Our target is a PqqD family protein, with this sequence: MPVLQDSSVLALSEGVSYQSLGEGEGGVVLHIESGQLFTCNDTTSAFLSAIDGRRSFQELVRTLLEMFDVSEEKLRSDLIALAEQLQQEGIVTIQ

We start from this nanobody, numbered sequentially along its chain: QVQLQESGGGLVQAGGSLTLSCAVSGLTFKILLNGWFRQAPGKEREFVAAITWSGGIEYYTDSVKGRFTISRDNAKNTVFLQMNSLKPEDTAVYYCAALIRDEDKEDEPLVRLAYWGQGTQVTVSS

Predicted starting complex, target first:
């Protein structure tokens, strides 16, 4: 699997459907081919909503900093771990 | 921990209506959301509709908006999918799902705790 860098551009994987359940309710991810279904928390929902196949990881961090009351260091650490988990589950890819 | 059983499928003519039911049992207090998914022959399983267990917030895939309504009856622990104006393209096996939040993992970014029913066939003929 590719290593995540600040310049990495993330996209939702082919065959993945994401749906926000509304503020404070998180979201739902469906991996269409496997039929696997995930729930996700608010941070994951915001992250997935911001992924457009054009933004770099650094830009995603900046976008989410405006939405959450957290230090950049903490958010960045959490988003690195999140992105790696999403890659492992086949939900996102590095372009 | 959660069991789901669908009913109400069958054969219906285009333009007709069906109501699917999903009886939910077990540790229902852990359910965050119920959903309906479908799988047509030769296609992947796709999302149809979902409803939050509390608050009643509803979500629909675009192809069913205005035609399908998801609802629930908390007293009966039953989730419904009212399907109106049915089209041959709606032909599929319909699956009920329950998405669970594990109390020990409430802050987890991504949790795979979905339970599925056995499915009920809906066939829409012209």
């Amino acid at each position: 699997m590719p290593v995540l860098q600040d310049s990495s551009v993330l996209a939702l994987s082919e065959g993945v459907s994401y749906q926000s359940l509304g503020e404070g309710e998180g979201g739902v991810v469906l991996h269409i081919e496997s039929g696997q279904l995930f729930t996700c928390n608010d941070t994951t929902s915001a992250f997935l909503s911001a992924i457009d196949g054009r933004r770099s990881f650094q830009e995603l961090v900046r976008t989410l900093l405006e939405m959450f009351d957290v230090s950049e260091e903490k958010l960045r650490s959490d988003l690195i771990a999140l992105a790696e988990q999403l890659q492992q589950e086949g939900i996102v890819t590095i372009q | 921990q959660v069991q789901l059983q669908e009913s109400g499928g069958g054969l219906v003519q285009a333009g007709g209506s069906l109501t699917l039911s999903c009886a939910v049992s077990g540790l229902t207090f852990k359910i965050l959301l119920n959903g309906w998914f479908r799988q047509a022959p030769g296609k992947e399983r796709e999302f149809v509709a979902a409803i939050t267990w509390s608050g009643g917030i509803e979500y629909y895939t675009d192809s069913v908006k205005g035609r399908f309504t998801i609802s629930r009856d908390n007293a009966k622990n039953t989730v419904f999918l009212q399907m109106n104006s049915l089209k041959p393209e709606d032909t599929a096996v319909y699956y009920c799902a329950a998405l669970i939040r594990d109390e020990d993992k409430e802050d987890e970014p991504l949790v795979r705790l979905a339970y599925w029913g056995q499915g009920t066939q809906v066939t829409v003929s012209s």

Every structure and binding change we discuss comes from a computational model, and none is measured.

## Candidate 1: serine at 110

With p.Leu110Ser, predicted binding weakens relative to the starting design, our first reference. Leu110 sits in the binder's CDR3 loop and nestles against the target's Phe38, Leu86 and Ile91. Serine is small and polar, probably a poor match for that greasy patch, and the variant cannot be placed reliably on the target. We keep leucine.

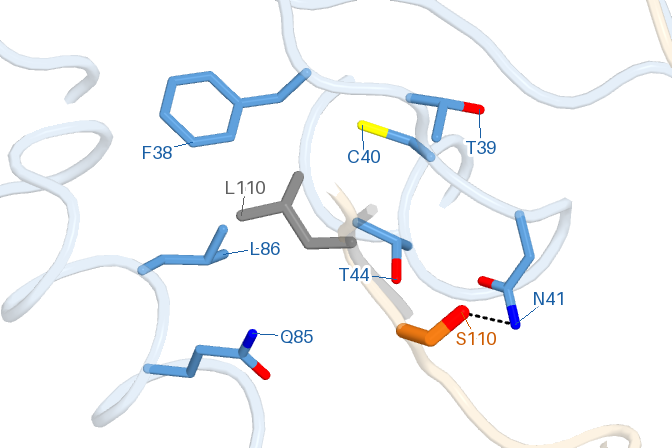
Here is p.Leu110Ser, old side chain gray and new one orange, with target residues including Phe38, Gln85 and Leu86 in blue. These views use one predicted model apiece and draw its polar contacts as dashes; the discussion ignores those that don't recur across predictions.

## Candidate 2: leucine at 114

Predicted binding by the p.Ala114Leu variant surpasses that of the reference. This CDR3 position touches target Leu37 both before and after, but with the larger side chain the binder shifts. Its Lys30 gains a salt bridge to target Glu25, and its Leu32 meets target Leu21 and Thr39. Meanwhile, binder Leu33, Phe37 and Glu44 let go of target Leu21, Leu30 and Ile32, respectively. The benefit may come from this rearrangement as a whole. This candidate becomes our reference.

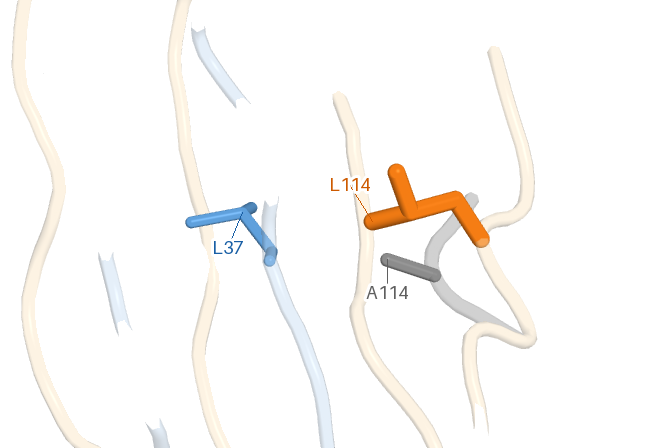
We see p.Ala114Leu beside target Leu37.

## Candidate 3: positions 33 and 59

Grafting p.Leu33Phe/p.Tyr59Ser onto the reference greatly loosens its predicted grip. In the binder's CDR1, Leu33 only grazes target Val28 and Leu37, while its CDR2 residue Tyr59 rests on target Ser17 and Leu30. The variant has no dependable bound structure. Crowding by phenylalanine or loss of the tyrosine ring could be responsible, and we cannot separate the two.

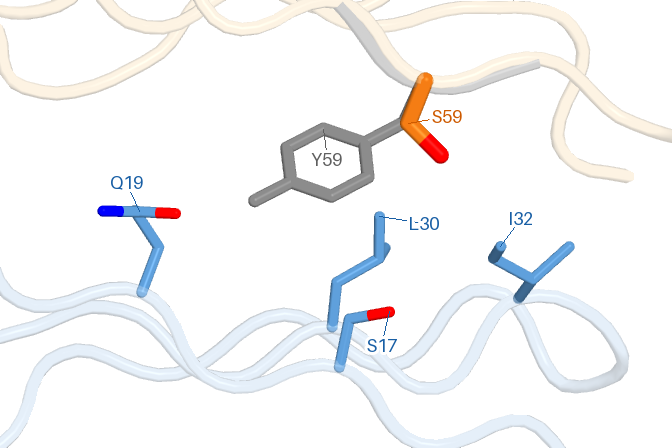
The p.Tyr59Ser edit is overlaid on the earlier pose, near target Ser17, Gln19, Leu30 and Ile32.

## Candidate 4: valine at 100

Introducing p.Ile100Val is predicted to raise binding substantially. This CDR3 side chain becomes one carbon smaller, and in either form it merely brushes target Thr39. Elsewhere, binder Lys30 loses its salt bridge to target Glu25. The contacts do not explain so large a gain. We carry Val100 forward alongside Leu114 in the new reference.

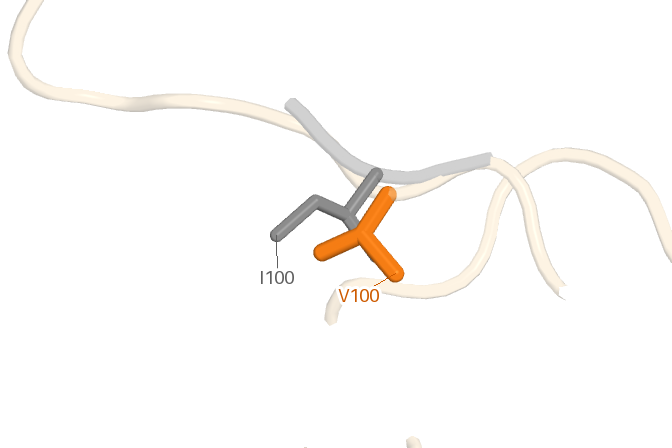
This is p.Ile100Val, with no target residue close enough to draw.

## Candidate 5: threonine at 110

With p.Leu110Thr, computed binding weakens sharply. In our current reference, binder Leu110 lies against target Phe38, Gln85, Leu86 and Ile91. With threonine, no convincing complex emerges. Like serine, it is shorter than leucine and carries a hydroxyl, which suggests that this patch needs more hydrophobic reach.

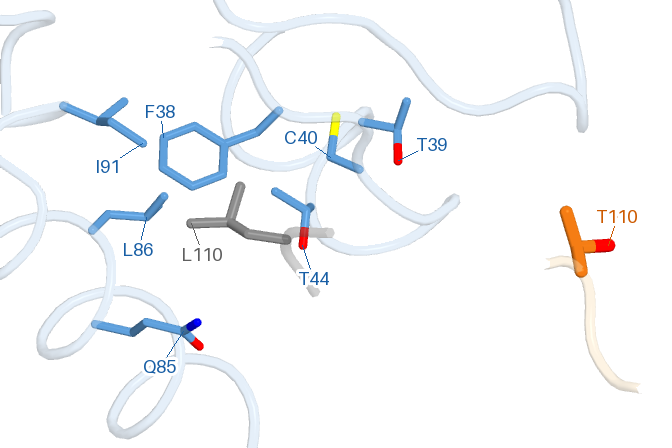
We see p.Leu110Thr laid onto the earlier pose, among target residues including Phe38, Leu86 and Ile91.

## Candidate 6: glutamine at 101

Modelled binding by the p.Arg101Gln variant trails far behind that of the reference. The binder's Arg101, in CDR3, holds target Glu25 through a salt bridge and a hydrogen bond to its backbone. Neutral glutamine makes no lasting contact, and binder Pro109 also slips off target Leu82. Binder Lys30 picks up a salt bridge to that same glutamate, but apparently cannot make up the loss.

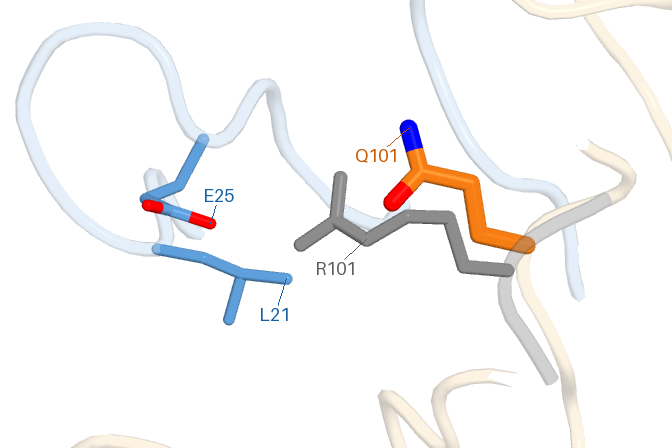
Here p.Arg101Gln appears with target Leu21 and Glu25.

## Candidate 7: positions 109 and 112

Grafting p.Pro109Thr/p.Arg112Met onto the reference is expected to loosen its grip severely. Both positions are in CDR3. The backbone of binder Pro109 hydrogen-bonds to target Asn41 and Thr44, and the residue also leans on target Leu82. Binder Arg112 lies against target Phe38. After the edits, the binder's placement is uncertain. Losing proline's rigidity may unsettle the loop, though methionine could contribute too.

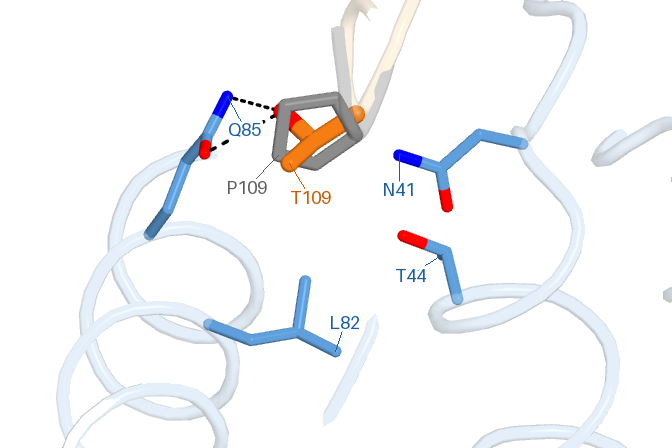
This view shows p.Pro109Thr with target Asn41, Thr44, Leu82 and Gln85.

## Candidate 8: proline at 57

Introducing p.Ile57Pro leaves predicted binding about where it is. Isoleucine at this CDR2 position touches target Gln19, and so does proline. The loop seems to tolerate the constrained ring, but with no clear gain, we keep the reference.

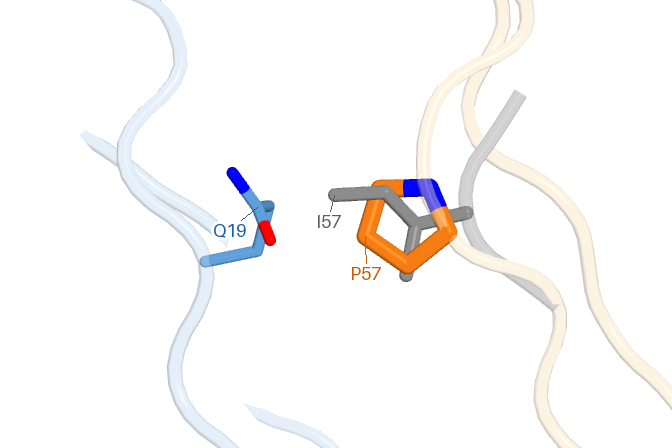
Here is p.Ile57Pro next to target Gln19.

## Candidate 9: positions 112 and 113

With p.Arg112Pro/p.Leu113Asn, modelled binding weakens. Proline preserves arginine's contact with target Phe38, and binder position 113 has no steady partner either way. Binder Leu114 even gains contact with target Leu37, so the contacts offer no explanation. A stiffer backbone or a more polar neighbour might alter how CDR3 holds its shape.

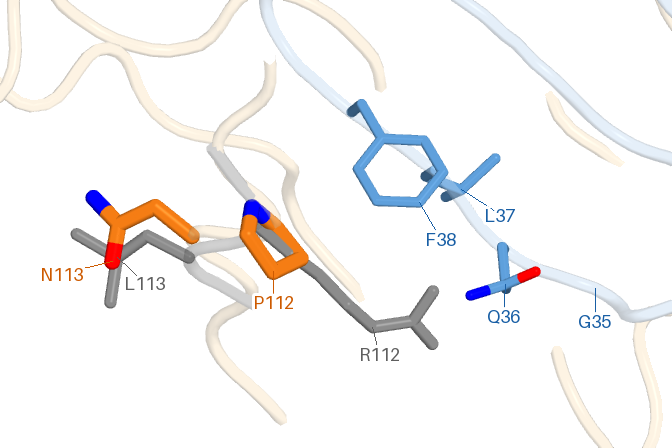
We see p.Arg112Pro/p.Leu113Asn alongside target Gly35, Gln36, Leu37 and Phe38.

## Candidate 10: leucine at 111

Predicted binding by the p.Val111Leu variant falls far short of the reference's. Either residue at this CDR3 position makes the same backbone hydrogen bonds to Thr39, on a target strand. But notice the neighbours: binder Pro109 loses target Leu82, and binder Leu110 loses target Gln85. New contacts from binder Lys30 and Arg112 to target Glu25 and Gln36, respectively, do not rescue it. Valine favors an extended backbone, so it may seat this stretch better.

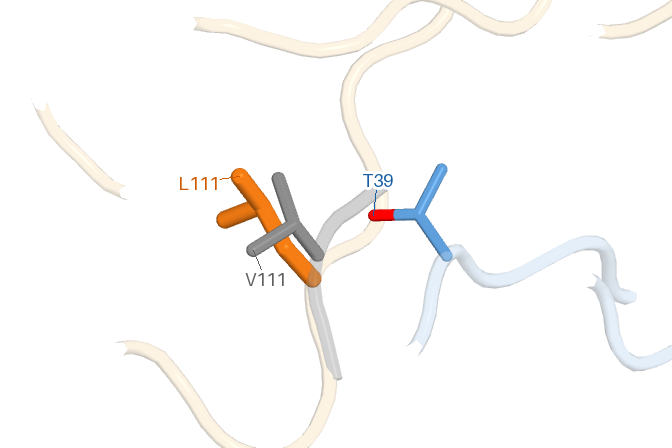
This is p.Val111Leu beside target Thr39.

## Candidate 11: positions 107 and 112

Grafting p.Asp107Gly/p.Arg112Pro onto the reference greatly loosens its computed grip. In CDR3, glycine keeps the backbone hydrogen bond to target Asn41, and proline stays against target Phe38. Binder Lys30 gains a salt bridge to target Glu25, and binder Leu114 meets target Leu37. None of this accounts for the drop. Glycine's flexibility could be costly, but its effect is not isolated from proline's.

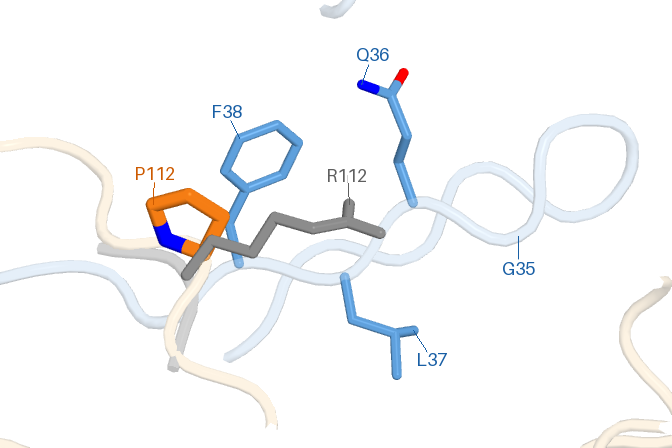
Here p.Arg112Pro is drawn with target Gly35 through Phe38.

## Candidate 12: positions 32 and 110

Introducing p.Leu32Met/p.Leu110Gln is predicted to lower binding steeply. The binder's Leu32, in CDR1, normally touches target Leu21 and Thr39, while its Leu110 covers the patch around target Phe38 and Leu86. The variant finds no trustworthy docking arrangement. A polar residue at 110 is the natural suspect, given serine and threonine, although methionine may share the blame.

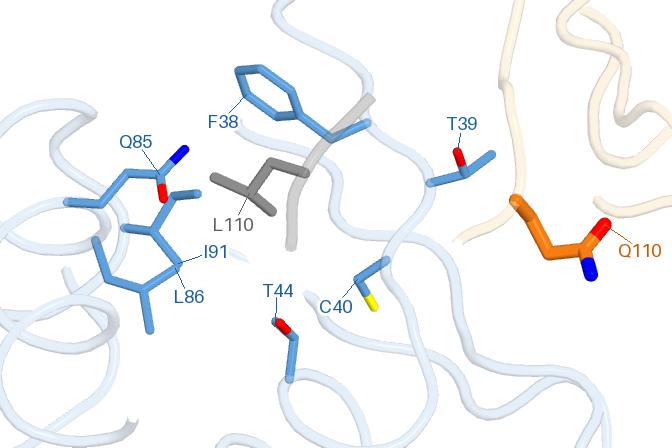
The p.Leu110Gln edit is superimposed on the earlier pose, near target residues including Phe38, Leu86 and Ile91.

## Candidate 13: isoleucine at 99

With p.Leu99Ile, predicted binding weakens drastically. The binder's Leu99, early in CDR3, fits against target Val28, Leu37, Phe38 and Thr39, all on strands. Isoleucine has the same size and similar greasiness, yet the complex can no longer be modelled with confidence. Its branch lies closer to the backbone, so shape probably matters here.

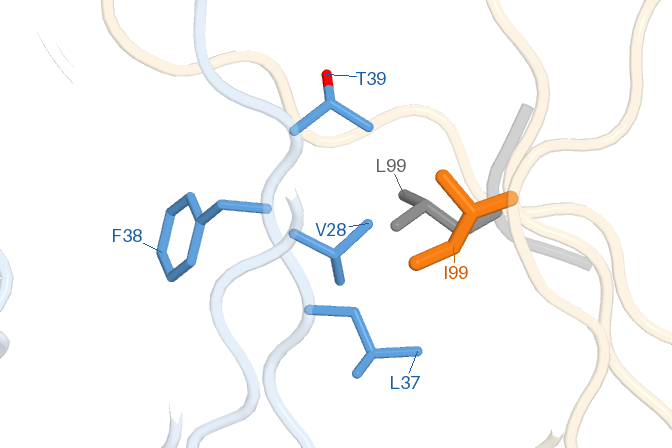
We see p.Leu99Ile with target Val28, Leu37, Phe38 and Thr39.

## Candidate 14: histidine at 101

Computed binding by the p.Arg101His variant lags far behind that of the reference. Arginine's salt bridge and hydrogen bond to target Glu25 disappear, and histidine finds no stable partner. Again binder Lys30 pairs with the glutamate, and again that is not enough. Histidine is shorter and mostly uncharged, so both replacements point to a need for reach and positive charge.

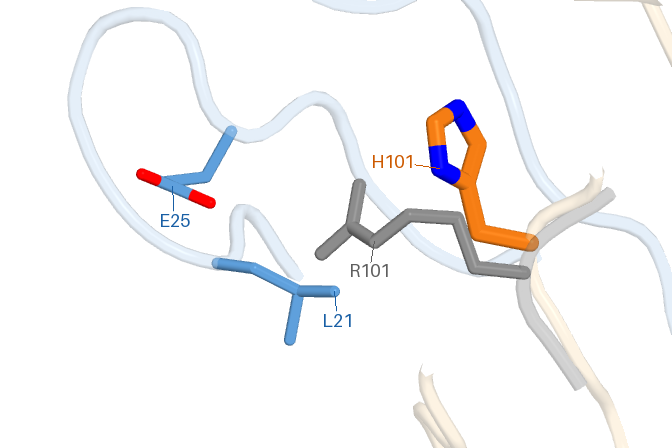
This view shows p.Arg101His near target Leu21 and Glu25.

## Candidate 15: positions 59 and 109

Grafting p.Tyr59Gln/p.Pro109Thr onto the reference loosens its modelled grip. Glutamine retains tyrosine's contacts with target Ser17 and Leu30, adds a hydrogen bond to that serine, and reaches target Ile32. Threonine stays on target Leu82 and hydrogen-bonds to target Gln85, which binder Leu110 releases. However, the backbone bonds from position 109 to target Asn41 and Thr44 are gone. That may be a poor trade, though either edit could cause the decline.

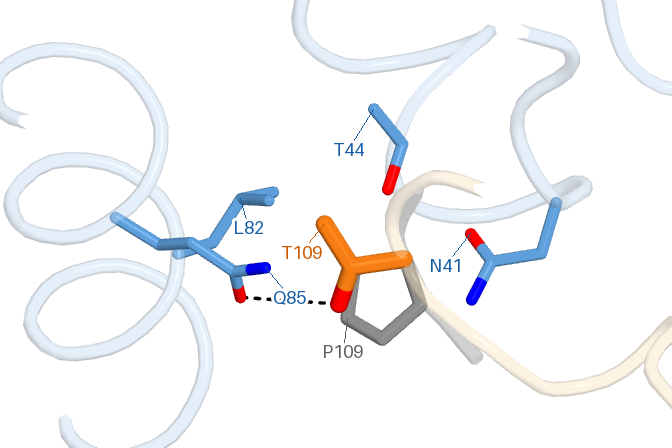
Here is p.Pro109Thr among target Asn41, Thr44, Leu82 and Gln85.

## Candidate 16: threonine at 108

Introducing p.Glu108Thr is expected to lower binding. The binder's Glu108, in CDR3, uses its backbone to hydrogen-bond with target Asn41, whereas threonine only skims that residue. So a side-chain edit can cost a backbone bond, perhaps because threonine's branching changes the local geometry.

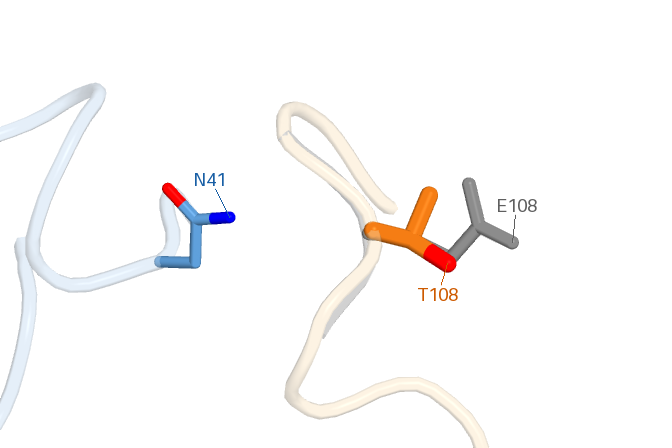
We see p.Glu108Thr next to target Asn41.

## Candidate 17: arginine at 59

With p.Tyr59Arg, predicted binding weakens. Like tyrosine, arginine lies against target Ser17 and Leu30, and it adds a hydrogen bond to the serine and a contact with target Ile32. Extra contacts need not help. A flat, neutral ring plausibly suits this partly hydrophobic surface better than a flexible, charged chain.

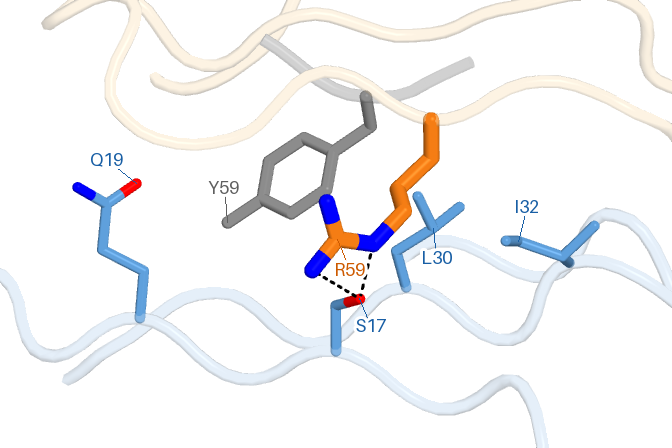
Here p.Tyr59Arg appears with target Ser17, Gln19, Leu30 and Ile32.

## Candidate 18: positions 32 and 112

Predicted binding by the p.Leu32Ala/p.Arg112Ser variant surpasses that of the reference. Where leucine presses on target Leu21 and Thr39, alanine only grazes them and target Val28. Serine keeps arginine's contact with target Phe38 and adds a hydrogen bond to the backbone of target Leu37. Binder Leu33 takes over from binder Phe47 against target Leu30, while binder Leu110 loses target Gln85. The smaller side chains may let the loops settle against the strands, but neither edit can take the credit alone. Both enter the reference.

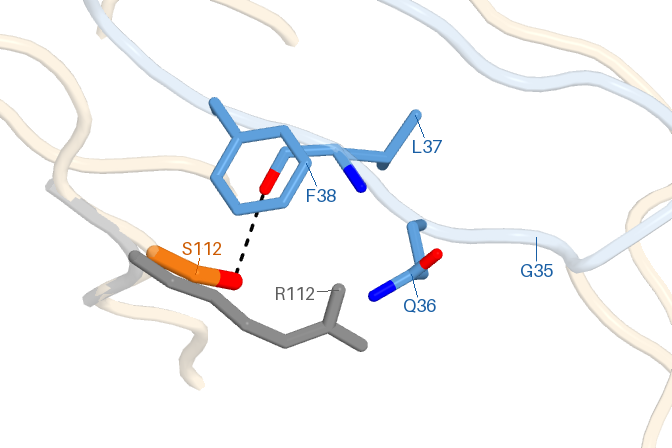
This is p.Arg112Ser alongside target Gly35, Gln36, Leu37 and Phe38.

## Candidate 19: positions 99 and 107

Grafting p.Leu99Phe/p.Asp107Asn onto the reference sharply loosens its predicted grip. Leucine here touches target Leu37, Phe38 and Thr39, but phenylalanine retains only the first. Asparagine preserves the backbone bond to target Asn41, and binder Phe47 replaces binder Leu33 against target Leu30. The bulky ring probably fits poorly, although losing the charge at 107 may also matter. We keep the reference.

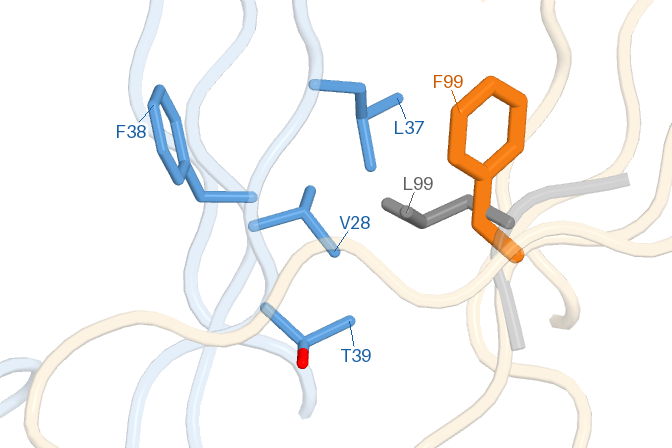
We see p.Leu99Phe with target Val28, Leu37, Phe38 and Thr39.

## What the target asks of a binder

Our best design is candidate 18, which carries p.Leu32Ala/p.Ile100Val/p.Arg112Ser/p.Ala114Leu. Its interface is modelled with confidence, and it is predicted to bind far better than the starting nanobody.

Here is its sequence: QVQLQESGGGLVQAGGSLTLSCAVSGLTFKIALNGWFRQAPGKEREFVAAITWSGGIEYYTDSVKGRFTISRDNAKNTVFLQMNSLKPEDTAVYYCAALVRDEDKEDEPLVSLLYWGQGTQVTVSS

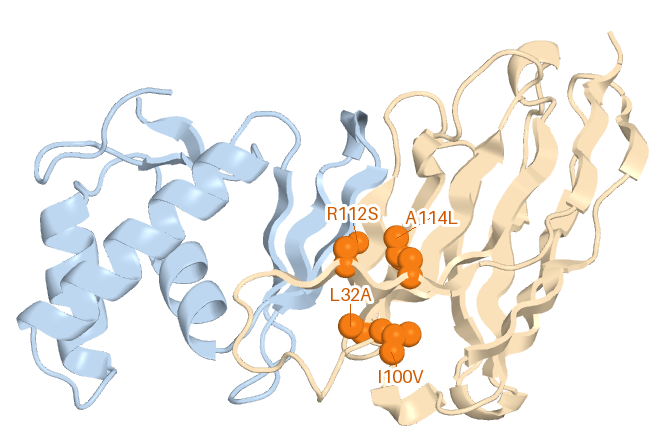
The whole final complex shows the target in pale blue and the binder in pale orange, with side chains that differ from the start as orange spheres.

The predictions favor an interface carried mainly by CDR3. Binder Asp107, Glu108 and Pro109 hydrogen-bond through their backbones to target Asn41, and binder Val111 does so to target Thr39. Among the binder's side chains, the preference is for leucine at 110 against target Phe38, Leu86 and Ile91, leucine at 99 across target Leu37 to Thr39, and arginine at 101 opposite target Glu25. In CDR2, tyrosine is favored at 59 over target Ser17 and Leu30, while position 57 tolerates proline.

The predicted gains arise around that core: leucine at 114, valine at 100, and alanine at 32 paired with serine at 112. Of these, only the serine makes firm target contacts in the final model, so the others may act through the binder's shape or placement.

Finally, the predictions argue against polar residues at 110, a differently branched or bulkier residue at 99, and giving up the charge at 101 or the ring at 59. They also discourage disturbing binder residues 107 to 111, where even exchanging valine for leucine carries a large computed cost.